# Reading an antibody interface on a Fis family transcriptional regulator

The target is a Fis family transcriptional regulator. Its site is a mostly helical surface mixing acidic and hydrophobic side chains.

Target sequence: MPPNKRNQSQVEQRLIKALTKACETAKKHIEGFVWLTHAADYETFPAGFKVVWVFDTQDNKDFALADGAAGYMVDLTEKALKNADVKVRNVATYVYYDSEEECQRTDSGNWPQRMARKGANRKK

Starting antibody Fv: VH: QVQLVQSGAEVKKPGASVKVSCKAFGYTFTSHFMHWVRQAPGQGLEWVGWIYPKTGYARYAQKFQGRVTMTRDTSISTAYMELSRLRSDDTAVYYCARVLNVEDGGMDSWGQGTMVTVSS VL: DIQMTQSPSSVSASVGDRVTIACQASQYIYSSLNWYQQRPGKAPQLLIYKATSLQSGVPSRFSGSGSGTDFTLTINSLQPEDFATYYCQQVYSRQPTFGGGTKLEIK

Predicted structure:
Amino acid sequence: MPPNKRNQSQVEQRLIKALTKACETAKKHIEGFVWLTHAADYETFPAGFKVVWVFDTQDNKDFALADGAAGYMVDLTEKALKNADVKVRNVATYVYYDSEEECQRTDSGNWPQRMARKGANRKK
Amino acid sequence: QVQLVQSGAEVKKPGASVKVSCKAFGYTFTSHFMHWVRQAPGQGLEWVGWIYPKTGYARYAQKFQGRVTMTRDTSISTAYMELSRLRSDDTAVYYCARVLNVEDGGMDSWGQGTMVTVSS
Amino acid sequence: DIQMTQSPSSVSASVGDRVTIACQASQYIYSSLNWYQQRPGKAPQLLIYKATSLQSGVPSRFSGSGSGTDFTLTINSLQPEDFATYYCQQVYSRQPTFGGGTKLEIK
């Protein structure tokens, strides 16, 4: 059952705070990681929910993923969601990885547009 | 279309080194991680490491750290794995394998394998 | 290191049978699990990635299930070409590891 609008604002504020802490933690440990963002529509939750971990370059993103950083970032995301009292099944399915370089190349740096398209297909 | 073609079988004595090559066809060699996996006769699969051909950076399994070196030559789309100070338990088929999408780590294309036999 | 335990180590089955193969991780790996098929004398081939996603070109009689620590590969209506050894692989950690394999033999 989705929360009412007052409760939705409180959930969003808790989530922002928790994800900010996760972001600051990860910056200390993951080279090339820059920032983290999320999208949530609490009326249809968890539909459209996503947490995106953004790196400076595609190479640094790919290195981190090949080095197993996805597990670490998923763990941090899960802890942040727990701390914000946001419940989802299979946290990893809502976690995405991207880079400023890729966004600039395909979307001219337009993150709102790029976020709207997040539903990963296997790339070539 | 994607094809990985490895160098031929090698017979080595203990203490020697072996260098196996893996030539890539049908995709952009520098855009995908290349893994090395080995299989001793009658045994399972064992990860050796990966190389990122664009940069040449590599990561090795702890078991092989200090004895394995992975390199590449991007002008001929070829990856190499060199294993030194060989011992009899290094006898195995050595495979190269490409990972299409680093997020899932799936090795979607494999070389045919190179048999390395280490015997006194 | 994360140990991957496969069971059974071997199984005998007939064409047309349904076969299930289990893989258990020594710690929580979410869905960071891939499945491979290896026919005798051949290189492995990717079947399933991310625990449940079917690799392109793999017949729909193959399916993967599970998350966390317990995973299953299912082959429906077994065909002659499916007699092979099957391996799971975790890709959660910096040291990806394979299960010990399950050999599927014709009865």

All structures and binding changes here are computed, by a model that assesses predicted interfaces, and none is measured. H: and L: mark the antibody's heavy and light chains, and unprefixed residues are the target's. Numbering runs sequentially along each chain. Each round modifies the working design, the best so far, and is compared with it.

## 1. L:Tyr30 and L:Tyr92

This round changes L:tyrosine 30 to arginine and L:tyrosine 92 to phenylalanine. L:Tyr30, in CDR-L1, rests against Val74 and hydrogen-bonds to Asp75 and Glu78, while L:Tyr92, in CDR-L3, lies over Gly71.

The pair is expected to reduce affinity and is dropped. The variant cannot be placed reliably, so its contacts are unknown. Arginine complements the nearby acids in charge, but may fit Val74 less well than a ring.

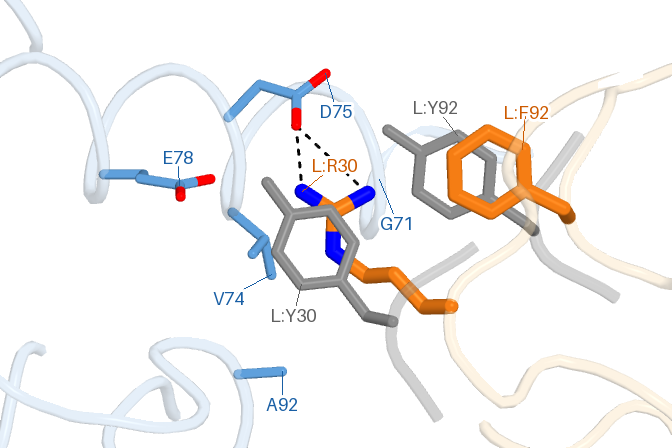
L:tyrosine 30 to arginine and L:tyrosine 92 to phenylalanine, with old side chains gray, new ones orange, and target residues including Gly71, Val74, Asp75 and Glu78 blue. In every panel, a dashed line is a polar contact in that particular model; some don't hold up in repeat predictions, and the text doesn't count them.

## 2. H:Glu103 and L:Tyr92

The substitutions are H:glutamate 103 to tryptophan and L:tyrosine 92 to histidine. The glutamate, in CDR-H3, lies against Leu65 and Tyr97, and the tyrosine covers Gly71.

Predicted affinity falls, so the working design stands. The new geometry is uncertain. Tryptophan could suit those neighbours chemically, but may be too bulky for the space.

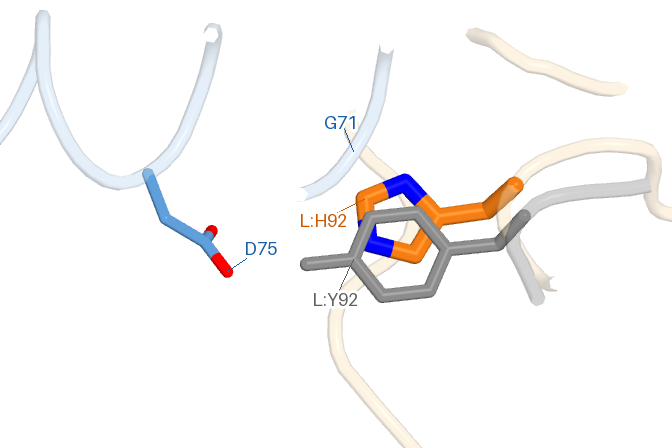
L:tyrosine 92 to histidine, with Gly71 and Asp75.

## 3. H:Glu103 and L:Gln55

Here H:glutamate 103 to methionine accompanies L:glutamine 55 to serine. The glutamate contacts Leu65 and Tyr97, while the glutamine, in CDR-L2, only grazes Arg122.

These are expected to reduce affinity and are set aside. No dependable structure emerges. Methionine is flexible like glutamate, so the missing carboxylate may matter, though the serine could also contribute.

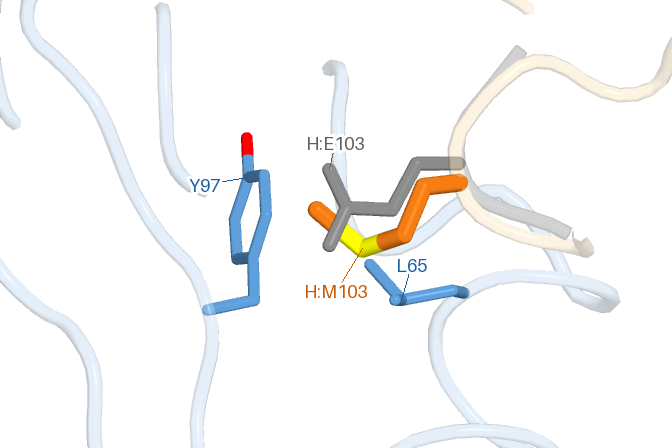
H:glutamate 103 to methionine, with Leu65 and Tyr97.

## 4. H:Tyr52 and L:Arg94

Next come H:tyrosine 52 to isoleucine and L:arginine 94 to tyrosine. H:Tyr52, in CDR-H2, touches Phe63 and hydrogen-bonds to Asp59. L:Arg94, in CDR-L3, forms a salt bridge with Asp67.

A large reduction in affinity is expected, and neither is kept. The binding mode is unresolved, but tyrosine cannot supply a positive charge to Asp67, which is a plausible cost.

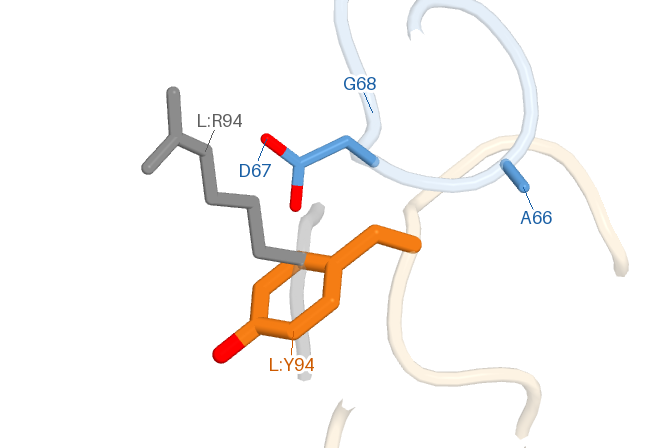
L:arginine 94 to tyrosine, with Ala66, Asp67 and Gly68.

## 5. L:Tyr92 and L:Ser93

Both substitutions fall in CDR-L3: L:tyrosine 92 to phenylalanine and L:serine 93 to threonine. The tyrosine sits on Gly71, and the serine brushes Gly68.

Together they are expected to enhance affinity, and both enter the working design. L:Phe92 still covers Gly71 and L:Thr93 still only brushes Gly68, so the contacts do not explain the gain. Threonine's branched side chain might steady the loop.

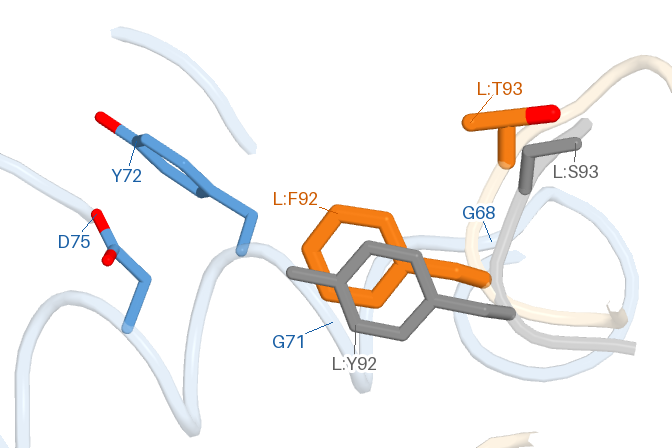
L:tyrosine 92 to phenylalanine and L:serine 93 to threonine, with Gly68, Gly71, Tyr72 and Asp75.

## 6. L:Thr93 and L:Arg94

This round takes L:threonine 93 to valine and L:arginine 94 to serine. The threonine skims Gly68, while the arginine lies against Asp67 and pairs with its charge.

Expected affinity drops sharply, and the pair is discarded. The new contacts cannot be assigned. As in round 4, losing the salt bridge is a likely cause, though arginine is never replaced alone.

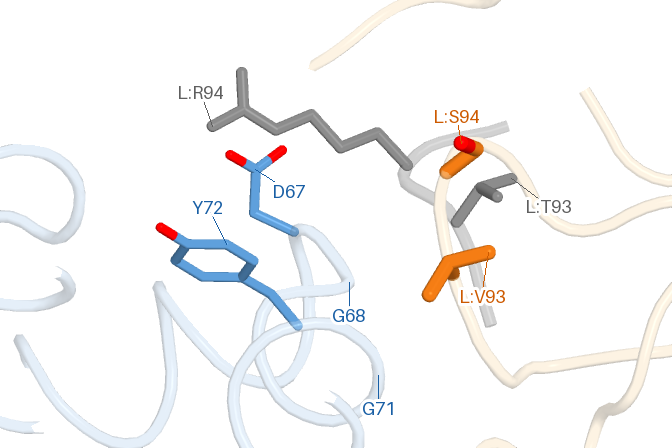
L:threonine 93 to valine and L:arginine 94 to serine, with Asp67, Gly68, Gly71 and Tyr72.

## 7. H:Gly105 and L:Tyr30

H:glycine 105 to tyrosine is paired with L:tyrosine 30 to leucine. The glycine, in CDR-H3, has no consistent target contact. L:Tyr30 touches Val74, Asp75 and Glu78, hydrogen-bonding to the acids.

The combination is expected to reduce affinity greatly and is not kept. Its placement is uncertain. Leucine cannot make those hydrogen bonds, and a large ring replacing glycine may distort CDR-H3.

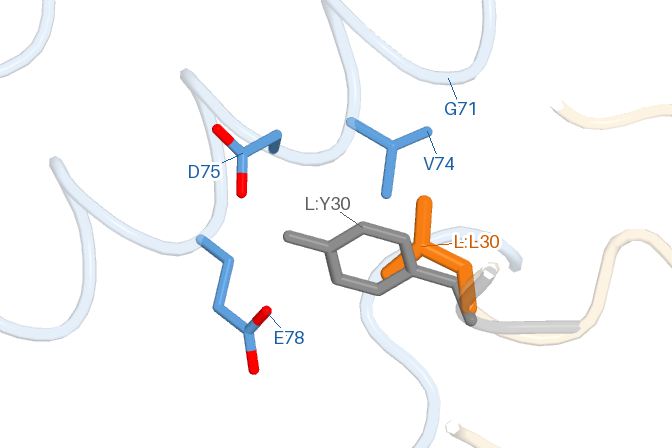
L:tyrosine 30 to leucine, laid onto the earlier design's pose, with Gly71, Val74, Asp75 and Glu78.

## 8. H:Phe33 and H:Arg59

The changes are H:phenylalanine 33 to tyrosine and H:arginine 59 to asparagine. H:Phe33, in CDR-H1, nestles against Asp62, Phe63 and Ala66. H:Arg59, in CDR-H2, makes its own salt bridge to Asp67.

The model predicts much lower affinity, leaving the working design unchanged. Without a trustworthy structure the cause is inferred: asparagine removes a charge partner for Asp67, and the added hydroxyl may crowd a snug contact.

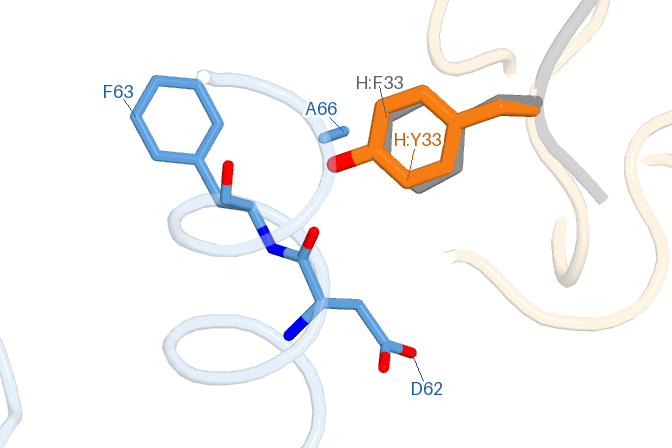
H:phenylalanine 33 to tyrosine, with Asp62, Phe63 and Ala66.

## 9. H:Tyr52 and H:Tyr57

CDR-H2 receives H:tyrosine 52 to serine and H:tyrosine 57 to leucine. In the working design, both rings lean on Phe63.

The pair is expected to enhance affinity greatly and is carried forward. H:Leu57 keeps contact with Phe63, H:Ser52 hardly reaches it, and H:Glu103 loses its contact with Leu65. These contacts do not account for the gain. Perhaps a smaller residue at H:52 relieves crowding around Phe63, but neither substitution is tested alone.

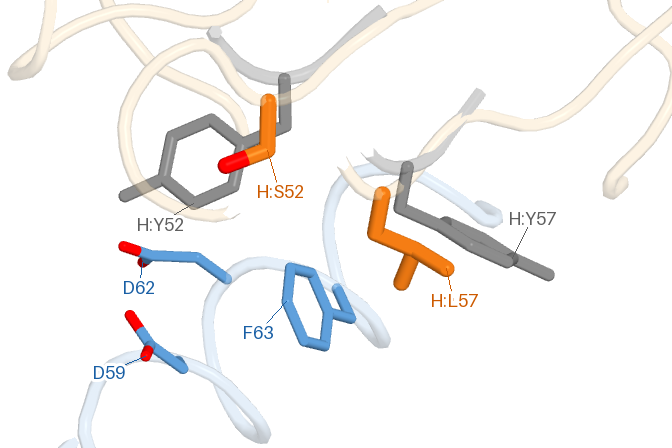
H:tyrosine 52 to serine and H:tyrosine 57 to leucine, with Asp59, Asp62 and Phe63.

## 10. H:Leu57 and L:Phe92

H:leucine 57 to tyrosine and L:phenylalanine 92 to tyrosine restore two starting residues. The leucine touches Phe63, and the phenylalanine covers Gly71.

Predicted affinity rises, making this the working design, with H:Ser52 and L:Thr93 retained. Both tyrosines keep their predecessors' contacts. Elsewhere, H:Trp50 gains contact with Phe63 and a hydrogen bond to Asp67, H:Thr55 reaches Asp59, and L:Tyr30 loses its contact and hydrogen bond with Asp75. CDR-H2 may be seating more closely. The result also suggests that the earlier gains do not depend on H:Leu57 or L:Phe92.

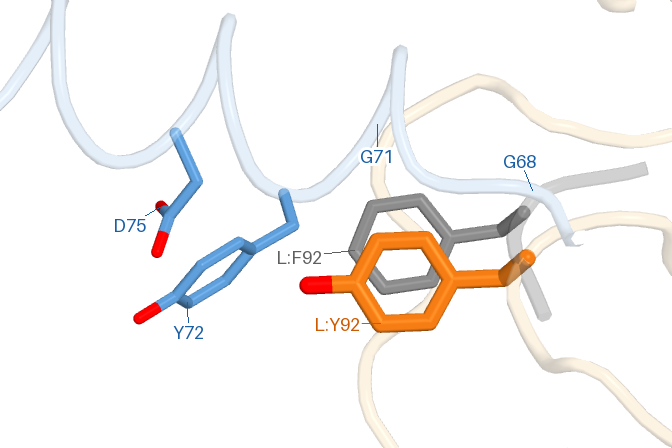
L:phenylalanine 92 to tyrosine, with Gly68, Gly71, Tyr72 and Asp75.

## 11. H:Phe33 and H:Arg59

This round changes H:phenylalanine 33 to arginine and H:arginine 59 to isoleucine. The ring meets Asp62, Phe63 and Ala66, and H:Arg59 pairs with Asp67.

A steep loss of affinity is expected, so both are dropped. The complex is not reliably modelled. Arginine at H:33 may be a poor substitute for a hydrophobic ring despite nearby Asp62, and isoleucine cannot form the salt bridge.

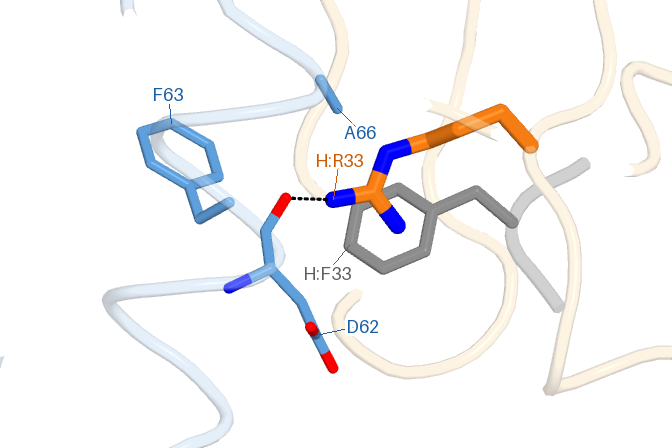
H:phenylalanine 33 to arginine, with Asp62, Phe63 and Ala66.

## 12. H:Ser52 and L:Tyr92

The substitutions are H:serine 52 to histidine and L:tyrosine 92 to histidine. The serine just grazes Phe63, and the tyrosine lies over Gly71.

They are expected to reduce affinity and are not adopted. H:His52 contacts Phe63, L:His92 covers Gly71, and L:Tyr30 regains its hydrogen bond to Asp75. However, H:Trp50 loses its hydrogen bond to Asp67, H:Thr55 leaves Asp59, and H:Glu103 leaves Leu65, which it touches again in the working design. A ring at H:52 may nudge the heavy chain out of place, though L:His92 could share the cost.

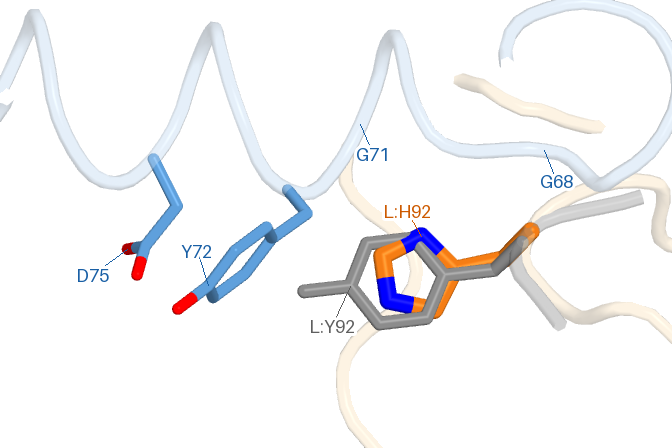
L:tyrosine 92 to histidine, with Gly68, Gly71, Tyr72 and Asp75.

## 13. H:Phe33 and L:Tyr30

H:phenylalanine 33 to arginine now comes with L:tyrosine 30 to isoleucine. The phenylalanine contacts Asp62, Phe63 and Ala66, while the tyrosine rests on Val74.

Computed affinity is greatly reduced, and the working design stays. The variant's contacts are uncertain. Because H:Arg59 is retained this time, the loss suggests that at least one of these rings matters.

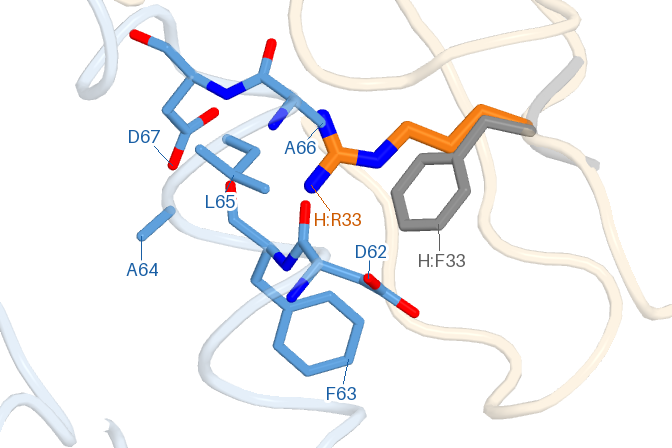
H:phenylalanine 33 to arginine, laid onto the earlier design's pose, with target residues Asp62 through Asp67.

## 14. H:Asn101 and H:Glu103

CDR-H3 receives H:asparagine 101 to arginine and H:glutamate 103 to threonine. The asparagine makes no lasting target contact, and the glutamate lies along Leu65 and Tyr97.

The pair is expected to reduce affinity sharply and is discarded. No clear binding geometry emerges. Threonine may be too short to reach the glutamate's partners, and arginine could be repelled by Arg122 and Lys124.

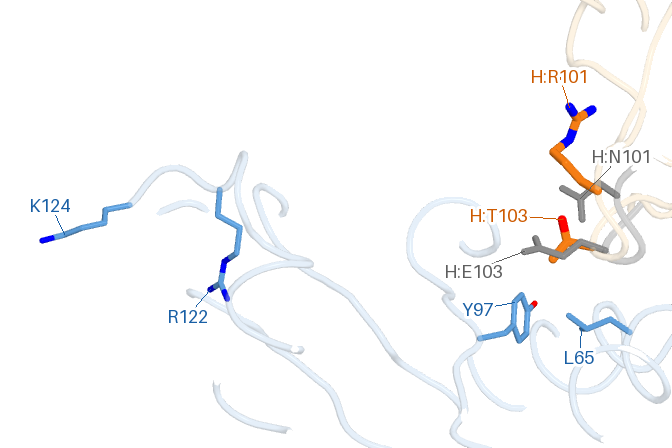
H:glutamate 103 to threonine and H:asparagine 101 to arginine, with Leu65, Tyr97, Arg122 and Lys124.

## What this target wants

The best design is that of round 10: VH: QVQLVQSGAEVKKPGASVKVSCKAFGYTFTSHFMHWVRQAPGQGLEWVGWISPKTGYARYAQKFQGRVTMTRDTSISTAYMELSRLRSDDTAVYYCARVLNVEDGGMDSWGQGTMVTVSS VL: DIQMTQSPSSVSASVGDRVTIACQASQYIYSSLNWYQQRPGKAPQLLIYKATSLQSGVPSRFSGSGSGTDFTLTINSLQPEDFATYYCQQVYTRQPTFGGGTKLEIK

It differs from the start only by H:tyrosine 52 to serine and L:serine 93 to threonine, which together are expected to enhance affinity greatly. Its interface is predicted with confidence.

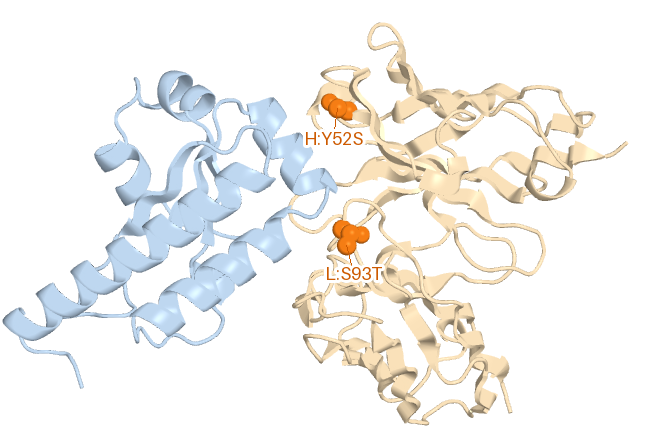
The whole final complex, with the target pale blue, the binder pale orange, and side chains that differ from the start as orange spheres.

The predictions favor aromatic packing around Phe63 and Ala66, supplied by H:Phe33, H:Trp50 and H:Tyr57, with a small serine at H:52. H:Val102 covers Leu65 and Ala66, and H:Glu103 reaches Leu65 and Tyr97. On the light chain, they favor L:Tyr30 against Val74 and tyrosine or phenylalanine at L:92 over Gly71, beside threonine at L:93.

They also favor positive charge in specific places: H:Lys54 at Asp59, and H:Arg59 and L:Arg94 at Asp67, with L:Arg94 adding a backbone hydrogen bond.

Every round changes two residues, so individual effects remain inferences. Within that limit, the predictions argue against removing either arginine from Asp67, replacing H:Phe33, H:Glu103 or L:Tyr30, or putting histidine at L:92. Even on this acidic surface, they favor keeping the rings at H:33 and L:30 over trading them for more positive charge.